Side-chain replacements in a minibinder against an archaeal Rieske domain

The surface covered by this binder was a patch of loops, strand and a short helical turn on a Rieske domain-containing protein from Nitrososphaerota. A proline, a tryptophan and a histidine sat in a row on one loop, with a glutamine and a glycine nearby and lysines around the edge. The binder, a 78-residue minibinder, laid two helices across that patch. All the structures and binding effects described here came from prediction, so they are plausible estimates and not measurements.

Target sequence: MKTSLKENDVKEGKLVKVGIDKKSIVLTRVTGKLYAMDSVCSHKGGPLEQGKLEGYNLICPWHGGHFDIRNAKASPSTHWVTDLHSYPVSVDSADGKISVDTG

Starting binder: SRYVREQRNMFRRALEMLIETADNAEQARERIAQAEKFNREELEEEVGPKDPAASEELLDILAELVERYRKEADRLDQ

On the binder's first helix, Met10 rested against target His63, Met17 lay across target Gly51, Lys52, Ile59 and Pro61, and Leu18 also met Pro61. Binder Glu20 formed a salt bridge with target Lys52, Thr21 hydrogen-bonded to the backbone of target Gln50, and Asp23, in the following loop, paired with target Lys14. On the second helix, binder Arg31 and Gln34 engaged target Gln50, Phe38 covered target Lys44, Trp62 and His63, and Glu42 and Glu46 both paired with that same lysine.

Each variant was made from the best design up to that point, called the baseline, and was compared with it. Replacements are always in the binder.

R31W ranked worse than the starting design. Arg31, on the second helix, had leaned against target Gln50, and with tryptophan there the prediction gave no reliable placement of the binder. A rigid indole has fewer ways to fit than a flexible arginine, but there were no new contacts with which to test that idea. The baseline was unchanged.

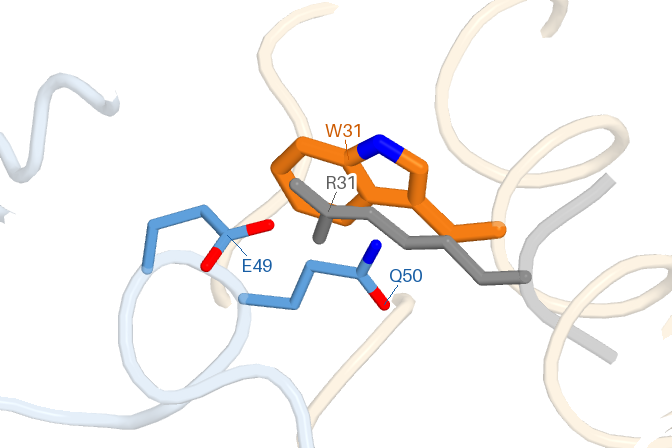
R31W near target Glu49 and Gln50, with the old side chain in gray, the new one in orange and target residues in blue, as in all the close-ups. Dashes in these pictures mark polar contacts in a single prediction; some don't hold up in repeat predictions, and the text doesn't count them.

A14G/R31W ranked better and became the baseline. Trp31 now lay against target Gln50. On the first helix, Ala14 had grazed target Pro61 and Trp62, whereas Gly14 only brushed Pro61. Binder Thr21 moved its hydrogen bond from the backbone of target Gln50 to that of Gly51 and settled against Gln50. Since this variant differed from the previous one only by A14G, the glycine made the difference when Trp31 was present, perhaps because losing a methyl group let the helices seat differently. Glycine usually costs helix stability, and it was never tried alone.

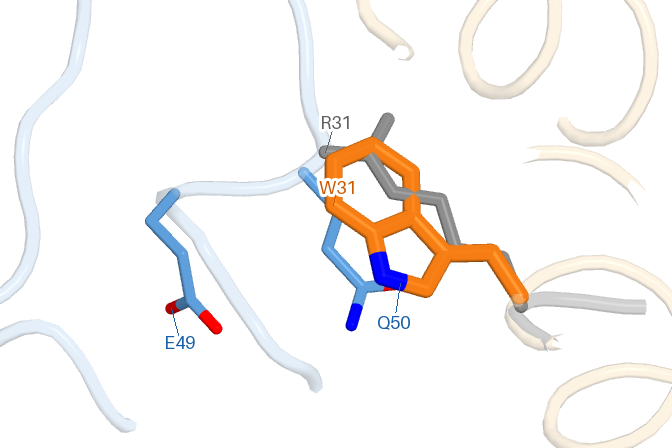
R31W, as part of A14G/R31W, beside target Glu49 and Gln50.

F38A/E44K was computed to be favorable, and both replacements were carried forward. Phe38 had spanned target Lys44, Trp62 and His63, while the small Ala38 reached only Trp62. Binder position 44, also on the second helix, made no lasting contact as either glutamate or lysine. Binder Glu42 came to rest against target His63, and Gln34 lost its hold on target Gln50 and Trp62. These contacts did not readily explain a gain, and neither replacement could be credited separately.

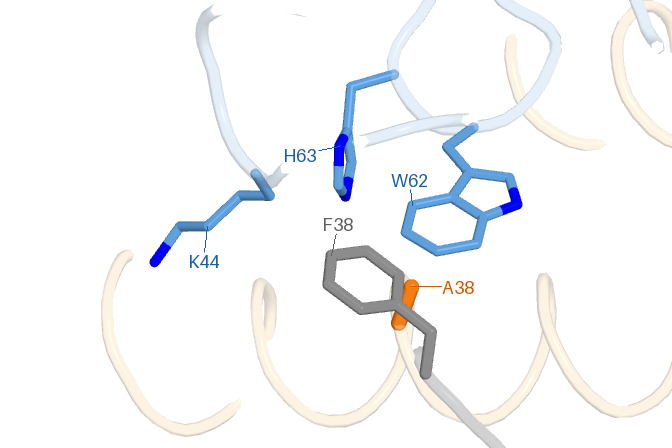
F38A with target Lys44, Trp62 and His63.

D23E/A35V ranked far worse and was dropped. The loop residue at 23 was only marginally in touch with target Lys14 in this comparison, whether aspartate or glutamate. On the second helix, Val35 pressed against target Trp62, which Ala35 had merely skimmed. A beta-branched side chain is less comfortable in a helix and may have crowded the indole, though the two replacements were not separated. The added contact was evidently no guarantee of a better design.

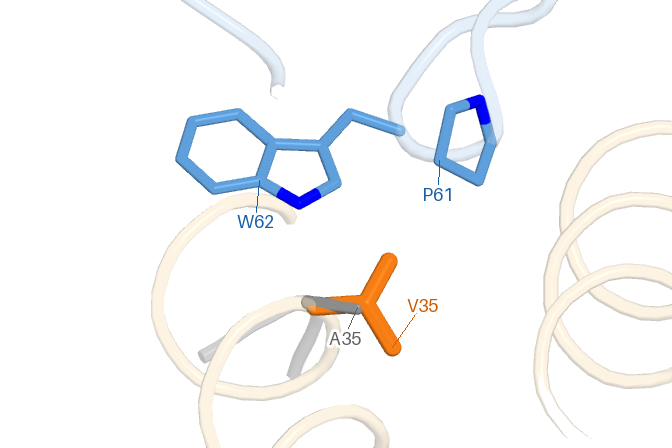
A35V next to target Pro61 and Trp62.

With A38H the design ranked better, giving a new baseline. Where alanine had reached only target Trp62, His38 lay against Lys44, Trp62 and His63, and binder Gln34 recovered its hydrogen bond to target Gln50 and its contact with Trp62. A flat ring probably suited this spot because it could fill the space between the target's aromatic side chains and the aliphatic stem of the lysine.

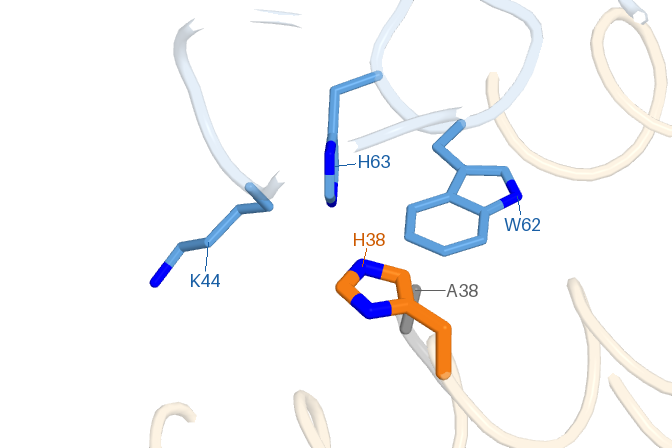
A38H among target Lys44, Trp62 and His63.

N39F, at the neighboring position, was also computed to be favorable and was kept. Asn39 had hardly reached target His63, but Phe39 sat against both Trp62 and His63. The likely benefit was that a short polar side chain gave way to a hydrophobic ring long enough to cover more of the target's aromatic loop.

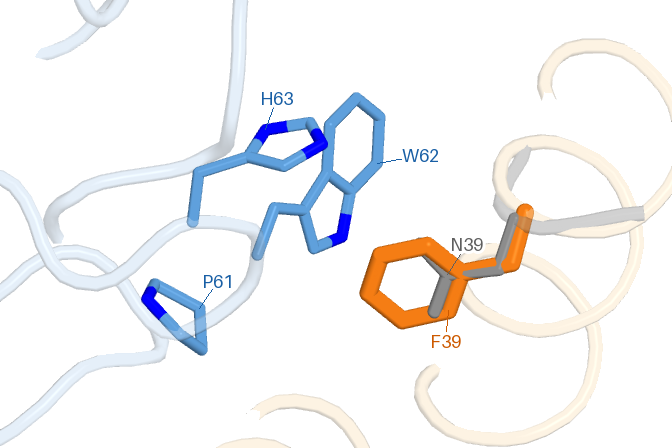
N39F alongside target Pro61, Trp62 and His63.

Q34E left the ranking about where it was, so Gln34 stayed. Glutamate kept both the hydrogen bond to target Gln50 and the contact with Trp62. The two side chains have nearly the same shape and both can accept a hydrogen bond, which may be why the added charge mattered so little.

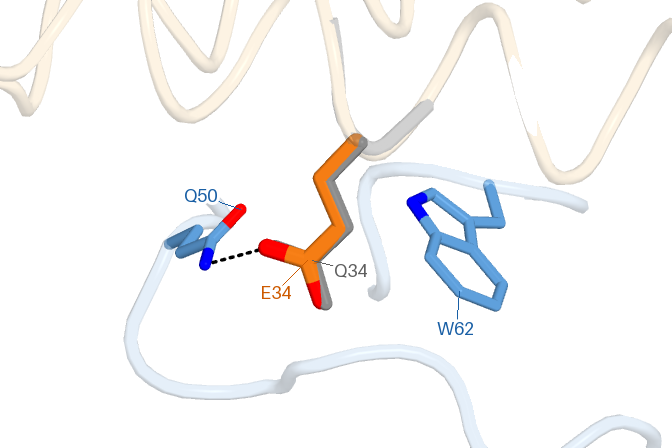
Q34E with target Gln50 and Trp62.

M10H/F39R was computed to be strongly unfavorable and was not kept. Met10 had rested on target His63, and His10 found no consistent partner. Arg39 formed hydrogen bonds to the backbone of target Trp62 and to His63, in place of the packing that Phe39 had provided. Nonpolar cover was thus removed from His63 on both helices at once, and the hydrogen bonds apparently did not make up for it. How the loss divided between the replacements was unknown.

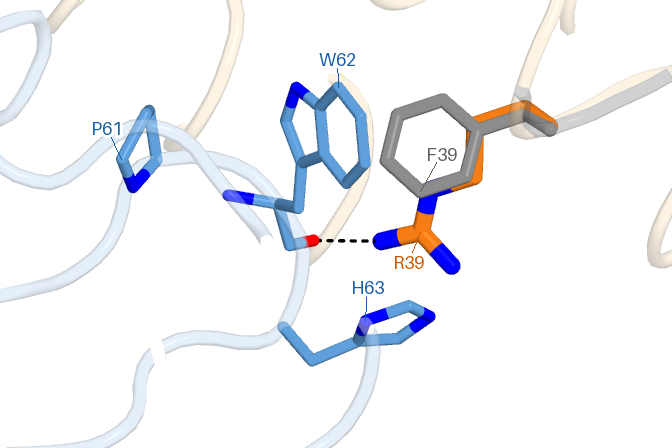
F39R beside target Pro61, Trp62 and His63.

L18Y/H38M ranked far worse, and the baseline stood. Tyr18 kept the leucine's contacts with target Gln50 and Pro61 and added a hydrogen bond to Trp62. Met38 still met target Trp62 and His63 but no longer reached Lys44. Elsewhere, binder Thr21 lost its contact with target Gln50 and its bond to the Gly51 backbone, and Phe39 came away from His63. Losses on both helices suggested that the binder had shifted, through the bulkier tyrosine, the missing ring at 38, or both.

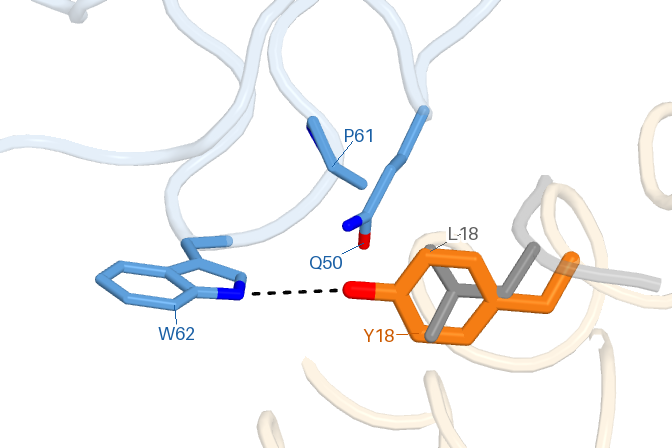
L18Y with target Gln50, Pro61 and Trp62.

H38F made no appreciable difference to the ranking, and His38 was retained. Phenylalanine, the original residue here, touched target Lys44, Trp62 and His63 just as histidine did. This suggested that the site responded to a compact flat ring more than to the imidazole's polarity. It also cautioned against reading the earlier F38A/E44K result as evidence that phenylalanine was a poor fit.

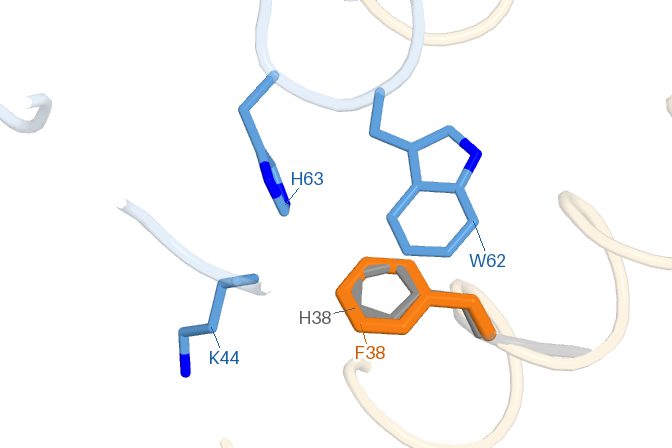
H38F against target Lys44, Trp62 and His63.

For E42W, the computed effect was strongly unfavorable, and it was discarded. Glu42 had formed a salt bridge with target Lys44 while both hydrogen-bonding to His63 and lying against it. Trp42 held no stable contact with the target. An indole cannot stand in for a carboxylate beside a lysine, so the loss of those polar interactions was a plausible cause, though added bulk may have contributed.

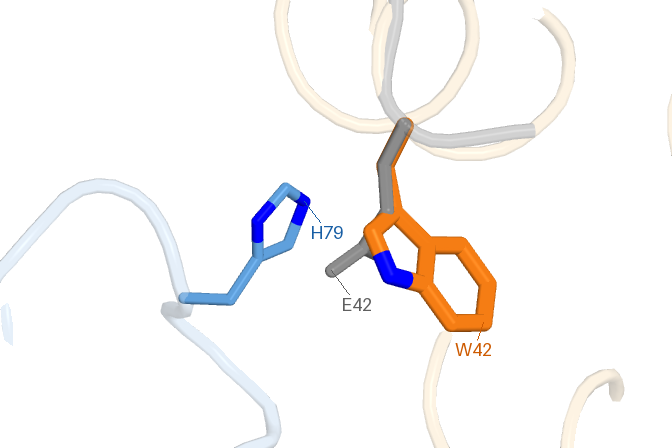
E42W with target His79, shown with the old binder laid onto the new pose.

H38Y ranked far below the baseline and was set aside. His38 had fitted against target Lys44, Trp62 and His63, but the tyrosine variant could not be placed on the target with confidence. Because phenylalanine had been tolerated, the hydroxyl was the natural suspect. It may have made the ring too long for the space, or been buried without a partner.

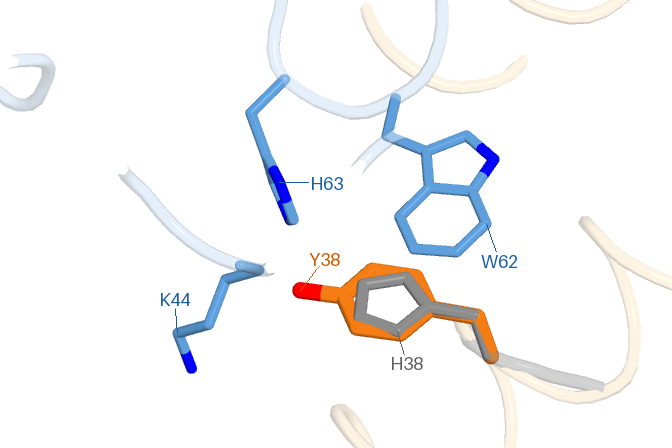
H38Y near target Lys44, Trp62 and His63, with the variant laid onto the earlier design's pose.

L18A ranked worse, so Leu18 remained. Leucine had bridged target Gln50 and Pro61, and alanine was too short to stay in contact with either. Binder Thr21 also came off target Gln50, and Phe39 off His63. The leucine therefore seemed both to fill space over the proline and to help position other parts of the interface.

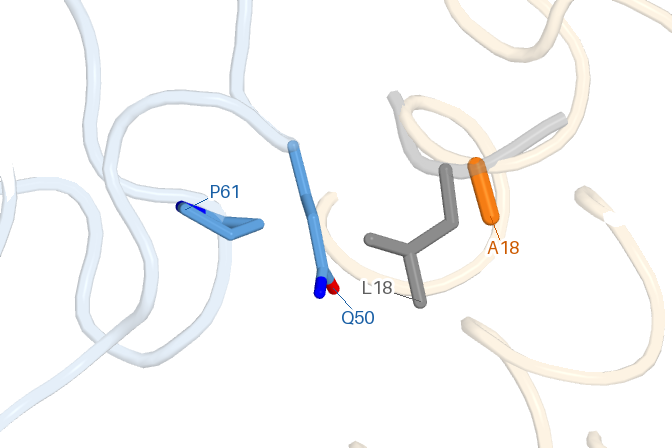
L18A facing target Gln50 and Pro61.

E20W was computed to be highly unfavorable and went no further. Glu20, on the first helix, had paired with target Lys52, and the tryptophan variant yielded no trustworthy binding arrangement. This result alone could not distinguish the loss of a salt bridge from the arrival of a large hydrophobic ring.

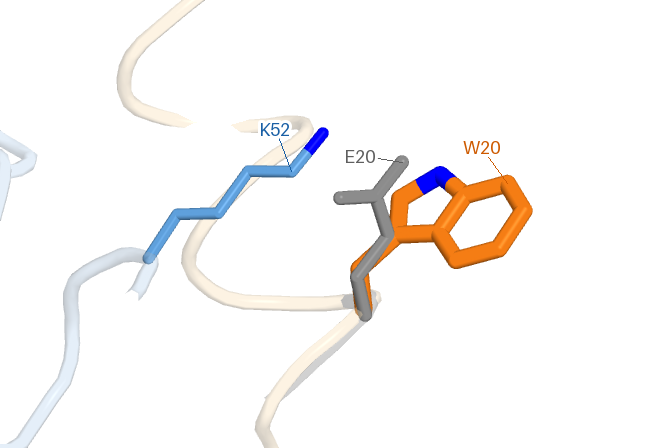
E20W near target Lys52, with the variant laid onto the earlier design's pose.

M17V ranked worse and was not adopted. Val17 still touched target Gly51, Lys52 and Pro61, but it fell short of Ile59, which methionine had reached. A long, flexible nonpolar chain appeared to suit this shallow stretch of the target, and valine's lower helix propensity may have added to the cost.

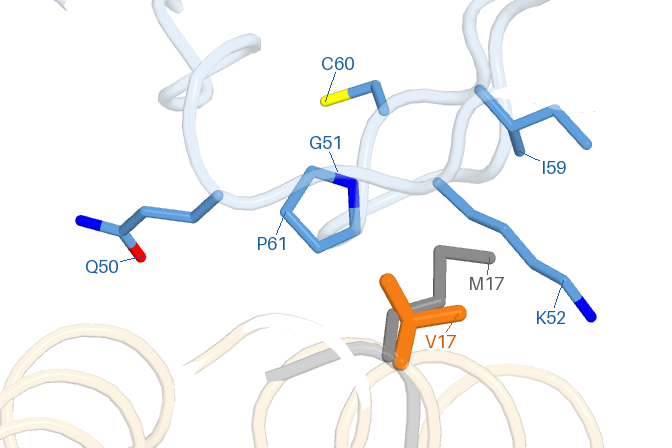
M17V with target Gln50, Gly51, Lys52, Ile59, Cys60 and Pro61.

L18W/E42Q came out far worse in the ranking, leaving the baseline as it was. Leu18 had sat on target Gln50 and Pro61, and Glu42 had engaged Lys44 and His63, but no dependable pose emerged with both replaced. Tryptophan could have overfilled the leucine's space, and glutamine lacks the charge for a salt bridge. Either would agree with the earlier variants at these positions, and neither was isolated.

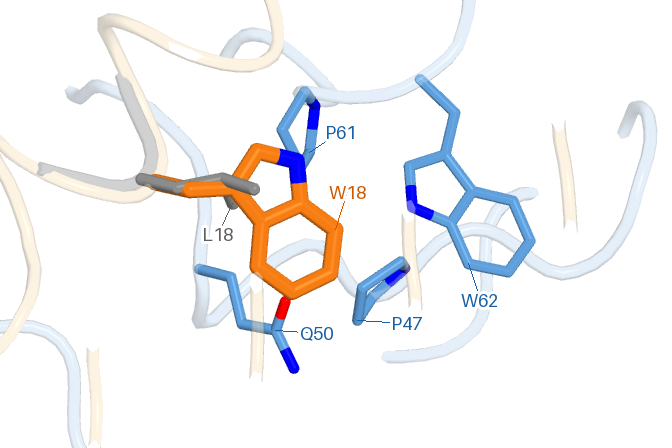
L18W near target Pro47, Gln50, Pro61 and Trp62, with the variant laid onto the earlier design's pose.

E20K ranked about level with the baseline, which kept Glu20. The salt bridge to target Lys52 disappeared, and Lys20 made no persistent contact in its place. Since even a charge reversal was tolerated, that bridge probably contributed little to predicted binding. The trouble with E20W was then more likely the size or hydrophobicity of tryptophan.

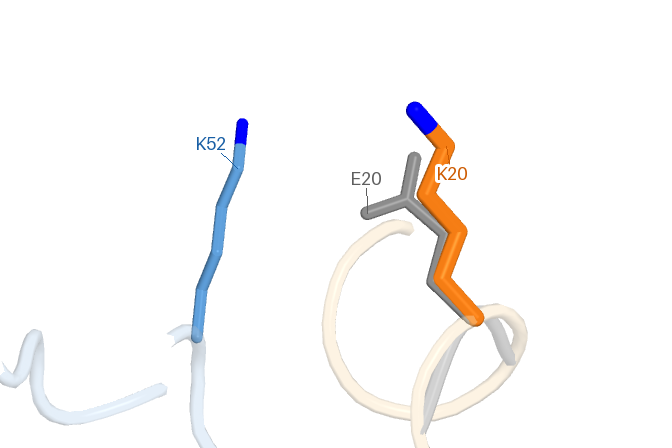
E20K opposite target Lys52.

W31Y/F39W was computed to be roughly neutral and was not carried forward. Tyr31 lay against target Gln50 as tryptophan had. Trp39 kept the contact with target Trp62 and added a hydrogen bond to its backbone, but gave up His63. Both positions seemed able to take another aromatic residue, although opposing effects could have canceled.

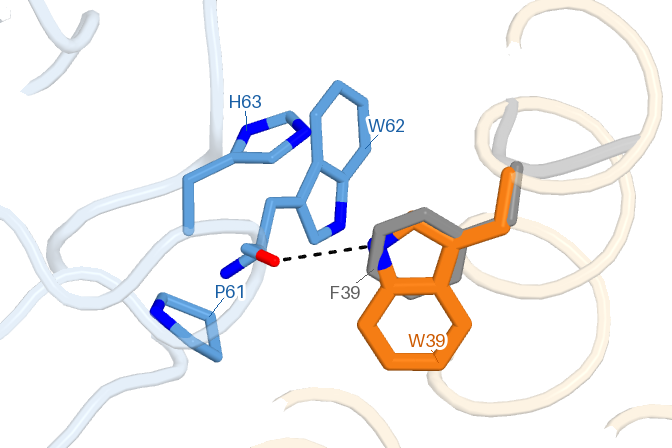
F39W by target Pro61, Trp62 and His63.

F39L ranked worse, and Phe39 stayed. Leucine only skimmed target Trp62 and His63, where phenylalanine had made firm contact, and binder His38 lost touch with His63 as well. Hydrophobicity alone was apparently not enough here, and the reach and flat face of a ring seemed to matter.

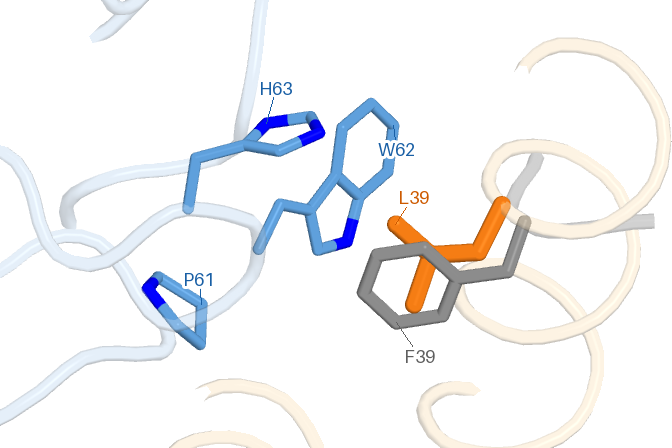
F39L with target Pro61, Trp62 and His63.

The best design overall was the baseline established by N39F, which differed from the start by A14G/R31W/F38H/N39F/E44K. It ranked far better than the starting design, and its interface was predicted with confidence.

Final binder: SRYVREQRNMFRRGLEMLIETADNAEQAREWIAQAEKHFREELKEEVGPKDPAASEELLDILAELVERYRKEADRLDQ

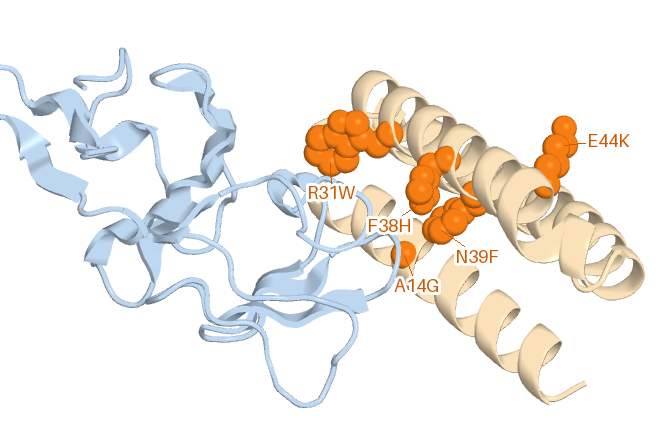
The whole final complex, with the target in pale blue, the binder in pale orange and the side chains that differ from the start as orange spheres.

Taken together, the predictions favored a binder that covered the target's Pro61, Trp62 and His63 loop with closely sized side chains. On the binder's second helix, that meant histidine or phenylalanine at 38, an aromatic ring at 39, and glutamate at 42 to meet target Lys44 and His63. On the first helix, they favored a long methionine at 17 reaching target Ile59 and a mid-sized leucine at 18 over Gln50 and Pro61. Target Gln50 accepted glutamine or glutamate at binder position 34 and an aromatic residue at 31, where tryptophan succeeded only in company with Gly14. Binder Met10, Thr21, Asp23 and Glu46 completed the modelled interface but were never replaced on their own, while the salt bridge from Glu20 looked dispensable.

The predictions argued against tyrosine at 38, tryptophan at 20 or 42, and the smaller Val17, Ala18 and Leu39. Large aromatics at 18, valine at 35, and polar residues at 10 and 39 together were also suspect, though the evidence came only from paired replacements. An extra hydrogen bond was not worth pursuing in these models when it came at the expense of the fit around target Trp62 and His63.